Biochemist: How does a small protein grip a site that combines an exposed strand edge, a hydrophobic patch and several positively charged lysines? That is the problem posed by ribosomal RNA small subunit methyltransferase I from Leptospira biflexa serovar Patoc.

The target sequence is: MAYKREKGLLYVVATPIGNMGDITLRAIDVLKEVDLVLCESAKETKSLFHKLGISTPVLALYKDHSETPFANVLEQLKQGKSMALVSDAGTPGVSDPGSQMVRTARENGISIVPVPGASALTALLSVSGFQVNPTYFLGFLSEKPSKKRRELERAREIEGLIVFYESVHKLPRLYPILEELFPETEVLMGRELTKAFEEVVYYANPRELANNPPNAKGEFVFLLNHRKKSLKGNSDSTDM

The starting minibinder is: GEEEKTKKMAEIAKEFGLELKVEDDEDSGRPFYFFYIKNISIIDELLAEIRKRGFTEEDLTFVGLILVPEN

Here is the predicted structure of the unmutated complex.
Amino acid sequence: MAYKREKGLLYVVATPIGNMGDITLRAIDVLKEVDLVLCESAKETKSLFHKLGISTPVLALYKDHSETPFANVLEQLKQGKSMALVSDAGTPGVSDPGSQMVRTARENGISIVPVPGASALTALLSVSGFQVNPTYFLGFLSEKPSKKRRELERAREIEGLIVFYESVHKLPRLYPILEELFPETEVLMGRELTKAFEEVVYYANPRELANNPPNAKGEFVFLLNHRKKSLKGNSDSTDM
Amino acid sequence: GEEEKTKKMAEIAKEFGLELKVEDDEDSGRPFYFFYIKNISIIDELLAEIRKRGFTEEDLTFVGLILVPEN
């Protein structure tokens, strides 16, 4: 039994980042019950849904970045349709289309409901053993070396964990910047998290990472433990 | 089998004036059917017609929609 509300609901639903076992029971229930699922890639989303036995219609919006697709979706939500928003992997909201849809729906009085789940960010944080407060999440770094450097320079201004995503093809450009800006900083690298060839590797500093690089496949999450290091035999961290 | 389902999906797309894109699913080897639509208001009618033609709920797991601009 499903009741349609006077105004519709927009669920923001996390999906696996590489392992089907990471979808939540609530995500499955919501995805089966909504009237329409909004996504980035119709093929990626239908592939997941087929494996889960979900026949709910899936609509890809990313091909048209105009306001027209949002107006159509919003009209249906106002009429009482319920919808779910998913990304290709993990938790929606890091892409412009997803965050814009959420903002537009909220501005028009549509209830926005999170359905939590897999996230590469929280997965790597949870196994880091580092003090996580504060954490400065950069998302994917810019492709241009000068912009990438500036992003990391700005992040360097704040003590705490610095977290970012990177693709394998960009690692050679990344390593020299990390060696220069964070020469003494501990690094935790997660590669292909939740997948068969997952790696989680600790490095005492970026030079160690550059000299012992991970396998050159897939998507990466990096944590930089950007804090003053403790000196041996000294419980007072103010000693330099 | 799958050739017959693809012919029926193409007939439905033609009747609705929609472009149909057929892509194989890497895992199952079965085709996905992607209907390019210009307005989401037609979704219920489209899916109803697909069901009327004898497609099961399992078959519908291979049907997707892509919203495209009218211009």

Structural biologist: The binder's third strand pairs with the backbone of target V58 and A60, its second helix covers the patch around target L59, and its acidic residues meet the lysines. All structures and outcomes here come from computation, not experiment. Each trial modifies the current lead, and its mutations are kept only if it scores above that lead.

Biochemist: What happens with I40L and F62L?

Structural biologist: The pair scores about level with the start. In helix 2, L40 touches target L59, N72, V73 and Q76, as isoleucine does. In helix 3, L62 takes over phenylalanine's contact with target H50. Both swaps preserve hydrophobic character.

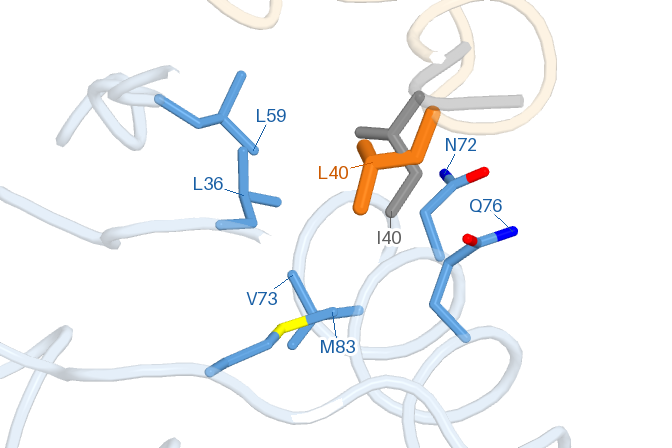
I40L, with the old side chain gray, the new one orange, and target residues including L59, N72, V73 and Q76 blue. Only one of the repeated predictions is pictured each time, with dashes for its possible hydrogen bonds; a bond that most other predictions lack is treated as absent in the text.

Biochemist: What about F32Q, F34V and F62I?

Structural biologist: They are predicted to diminish binding greatly. In the lead, the two strand 2 rings together cover target A42, K43, K46 and S47, while F62 meets target H50. The mutant cannot be placed reliably, so its contacts are unknown. Losing so much aromatic surface may be responsible, but no single mutation can be blamed.

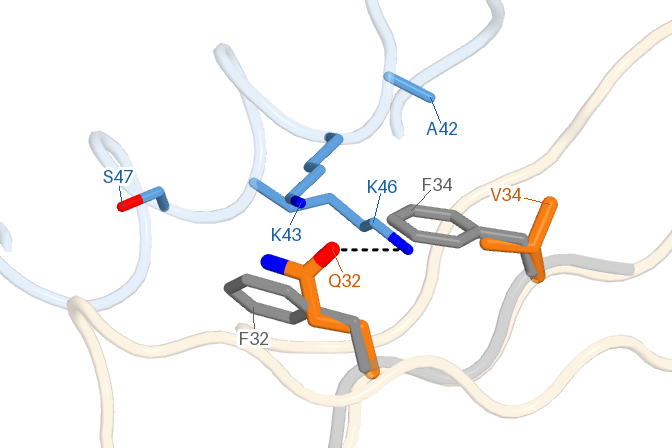
F32Q and F34V beside target A42, K43, K46 and S47.

Biochemist: And E58S alone?

Structural biologist: Predicted binding is essentially unchanged. This helix 3 glutamate only grazes target H50, and serine finds no consistent partner, suggesting that the charge contributes little.

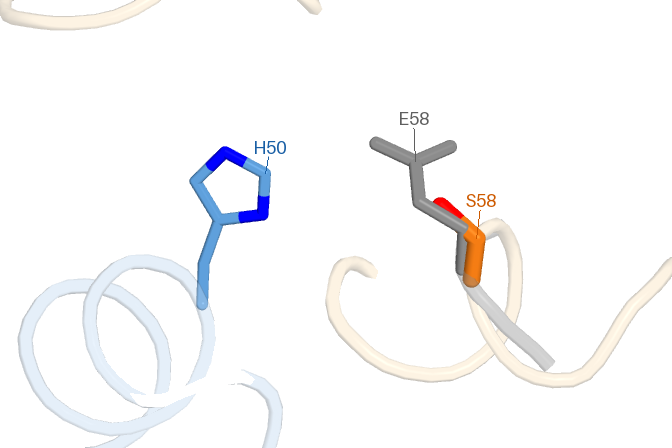
E58S with target H50.

Biochemist: How do D27Q, I40Y and F62H fare?

Structural biologist: They score far below the current lead. Loop residue 27 trades its salt bridge with target K51 for hydrogen bonds to S47 and K51. Y40 leaves target L59, N72 and V73 for L36 and M83, and binder D44 loses its salt bridge to target K81. H62 adds a hydrogen bond to target H50, which apparently cannot offset the lost charge pairs or the bulky tyrosine.

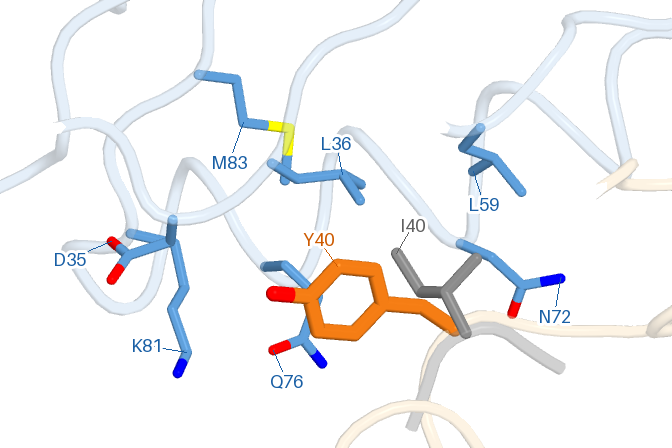
I40Y among target residues including L36, L59, Q76, K81 and M83.

Biochemist: What do N39D, I40V and E58D do?

Structural biologist: They are predicted to boost binding, and this becomes the current lead. Loop residue 39 gives up its hydrogen bond to target N72, while V40 gains a backbone hydrogen bond to it. Valine still touches target N72 and Q76 but releases L59 and V73. Residue 58 stays peripheral. The smaller side chain may let the helix settle against N72, though the mutations are not separated.

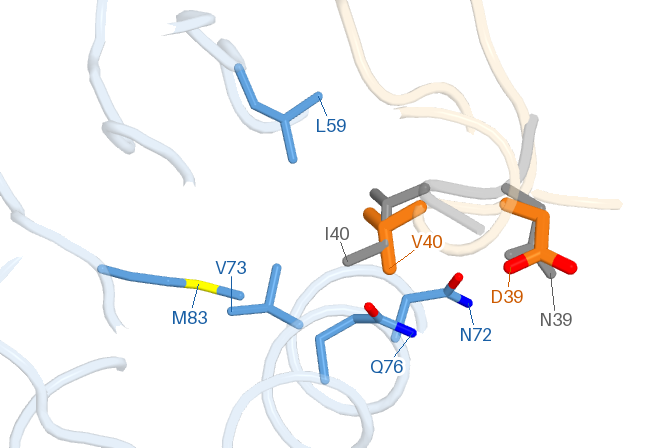
I40V and N39D near target L59, N72, V73 and Q76.

Biochemist: What comes of D27E with F62L?

Structural biologist: This trial scores above the current lead, so both carry forward. E27 keeps the salt bridge to target K51, and L62 keeps the contact with target H50. Neighbouring binder T61 gains a backbone hydrogen bond to target K46 and a contact with G53. Helix 3 may sit more snugly, but F62L also appears in an earlier neutral pair, so it cannot simply take the credit.

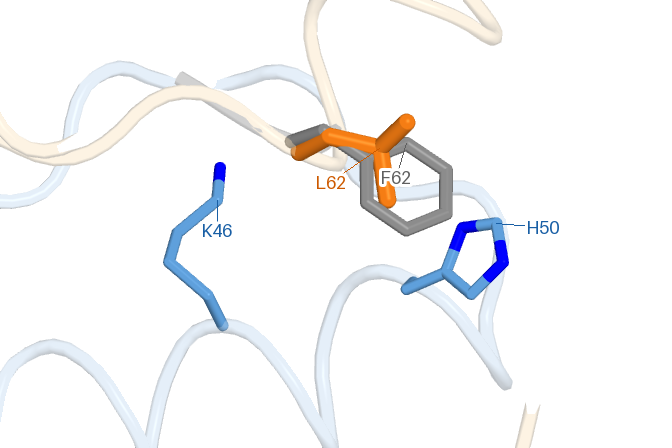
F62L beside target K46 and H50.

Biochemist: How about F34Y, V40L and L65M?

Structural biologist: The score hardly moves. Y34 covers target A42 and K43 as phenylalanine does. L40 adds target L36, L59 and V73 while retaining its hydrogen bond, and M65 adds target P57 while retaining the strand pairing. Binder E23 loses its salt bridge to target K43, perhaps cancelling those gains.

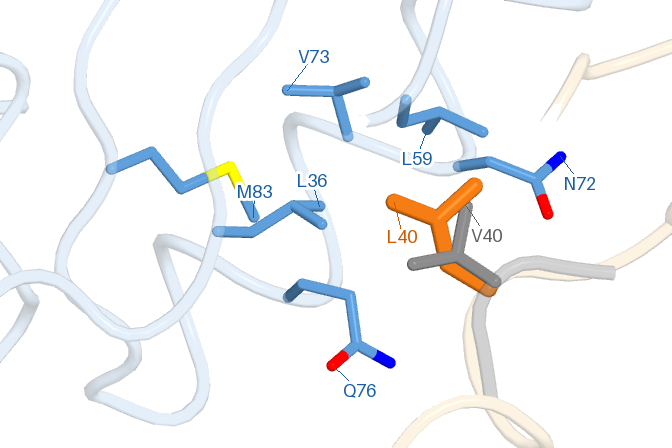
V40L among target L36, L59, N72, V73, Q76 and M83.

Biochemist: What does G64A do?

Structural biologist: It scores slightly above the current lead and is kept. Glycine in strand 3 scarcely reaches target K46 and V58, whereas alanine rests against K46. The methyl group probably fills a small gap and may also stiffen the strand.

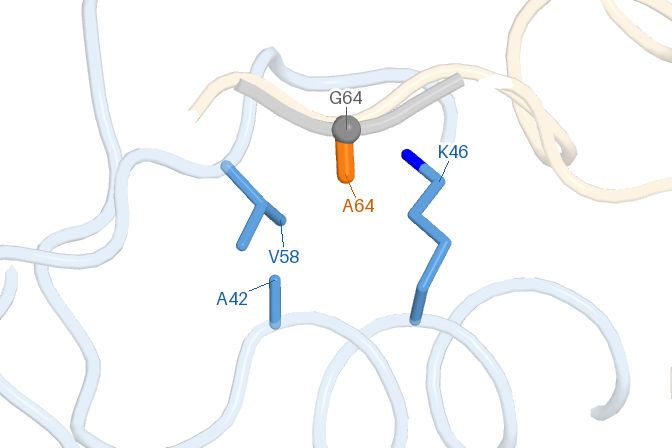
G64A with target A42, K46 and V58.

Biochemist: And R30K, L65I and I66N?

Structural biologist: Together they are predicted to diminish binding sharply. In strand 2, residue 30 largely withdraws from target H50. I65 keeps its backbone pairing but loses target L59, and residue 66 makes only marginal contact either way. Binder I37 also loses L59, and binder L67 loses its backbone bond to target A60. A disturbed fit along the target strand is plausible, with no one mutation isolated.

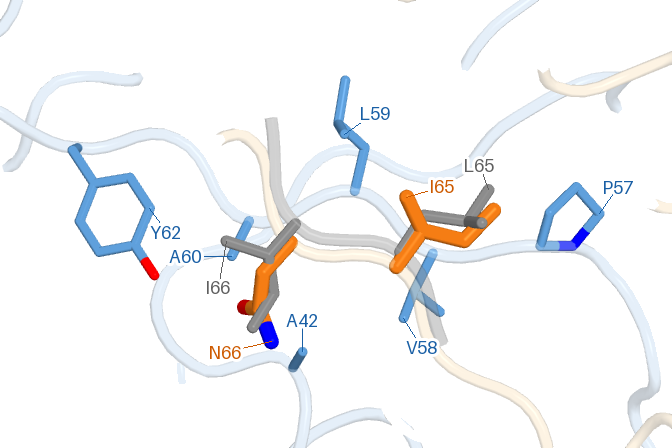
L65I and I66N near target residues including V58, L59, A60 and Y62.

Biochemist: What is the result of L62Y with L65M?

Structural biologist: It roughly ties with the current lead. Binder Y62 stays against target H50 and adds a hydrogen bond to it. M65 shifts its side-chain contact from target L59 to P57, with backbone pairing intact. Both positions seem to tolerate some variation.

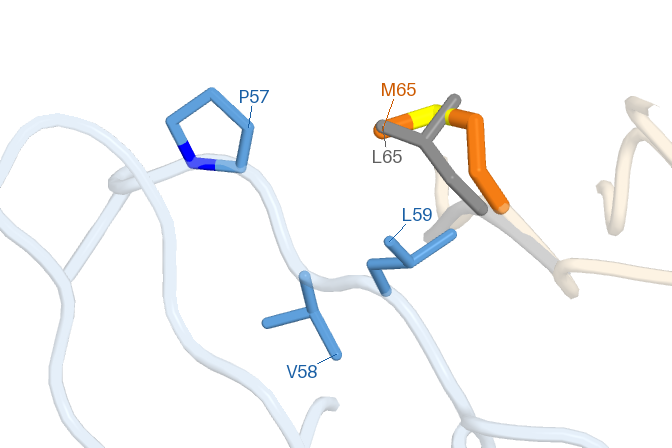
L65M beside target P57, V58 and L59.

Biochemist: What about K38T, L67Y and V68I?

Structural biologist: They leave predicted binding much as it is. Loop residue 38 only brushes target N72 in either form. Y67 keeps leucine's contacts with target L59, L61 and P69 and adds a backbone bond to target Y62, but binder residue 68 largely loses its contact with that tyrosine. The exchange may simply balance out.

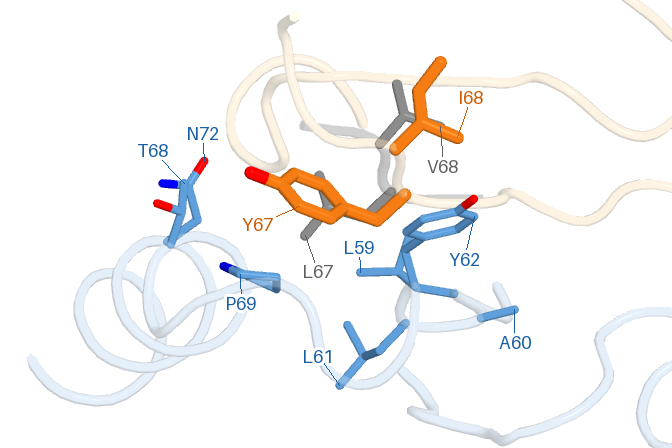
L67Y and V68I with target residues including L59, L61, Y62 and P69.

Biochemist: How do D24P, P31N and S41K compare?

Structural biologist: They score above the current lead, and all three are adopted. Residue 24 in strand 1 remains at the fringe of target K43, residue 31 in strand 2 has no stable partner before or after, and residue 41 in helix 2 goes from skimming target N72 and Q76 to skimming only Q76. Elsewhere, binder F32 shifts from target H50 to K43. These contacts do not explain the gain.

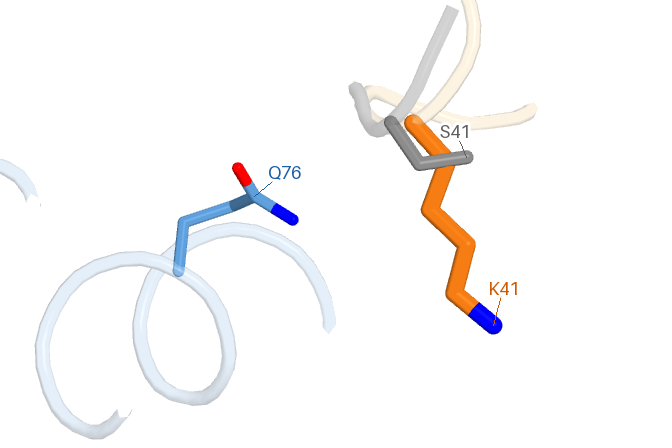
S41K with target Q76.

Biochemist: And V40L by itself?

Structural biologist: It is predicted to diminish binding, so valine stays. Leucine adds target L59 and V73 but loses the backbone hydrogen bond to N72. Binder I37 and L67 both lose target L59, and A64 loses target K46. Leucine may crowd its neighbours here, although its presence in two neutral trials suggests that the cost depends on the surrounding sequence.

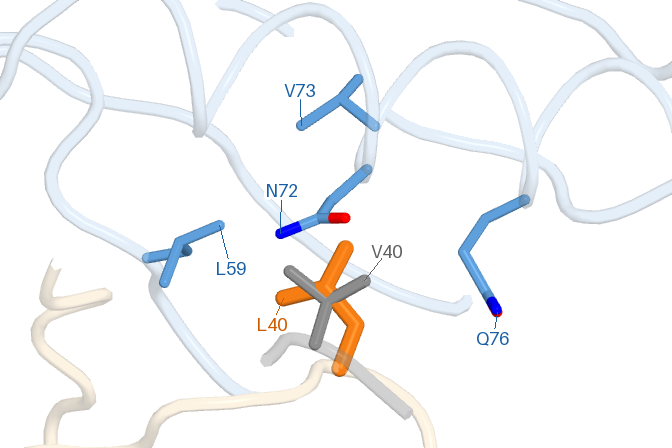
V40L beside target L59, N72, V73 and Q76.

Biochemist: What happens with E27D, F34D and P69Y?

Structural biologist: The design scores on a par with the current lead. D27 retains the salt bridge to target K51, while D34 gives up most of the ring's contact with target A42 and K43. Binder loop residue 69 moves from target D64 to H65, T68, P69 and N72, adding hydrogen bonds. That may compensate for the missing ring and for lost backbone bonds to target N72 and A60.

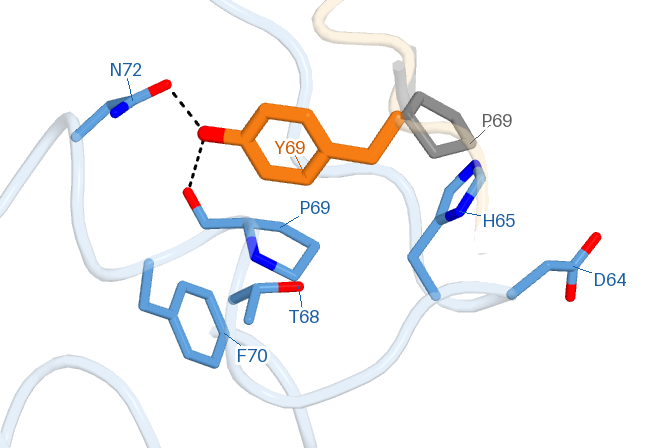
P69Y among target residues including D64, H65, T68, P69 and N72.

Biochemist: Which design comes out best overall?

Structural biologist: The one carrying D24P, D27E, P31N, N39D, I40V, S41K, E58D, F62L and G64A. It scores far above the start, and its interface is predicted with confidence.

Its sequence is: GEEEKTKKMAEIAKEFGLELKVEPDEESGRNFYFFYIKDVKIIDELLAEIRKRGFTEDDLTLVALILVPEN

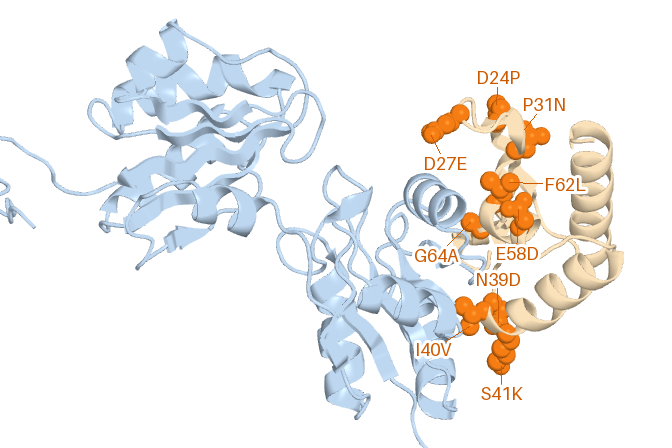
The whole final complex, with the target pale blue, the binder pale orange and side chains that differ from the start as orange spheres.

Biochemist: So what does this target want from a binder?

Structural biologist: The predictions favor a strand paired with target V58 and A60, with hydrophobic side chains at binder positions 37, 65 and 67 around target L59, and alanine at 64 against target K46. They favor compact valine at 40, nonpolar I43 and L47 over target L36 and P57, and T61 with a residue such as leucine at 62 against target H50. Acids at binder 23, 27 and 44 meet target K43, K51 and K81. Rings at binder 32 and 34 cover the helix around target K43, though the ring at 34 can go when other mutations accompany it.

They disfavor enlarging residue 40 in the final design, stripping the rings at 32, 34 and 62 together, and combinations that break the salt bridges to target K51 and K81 or loosen the strand around target L59 without compensation. Added contacts alone do not reliably boost predicted binding.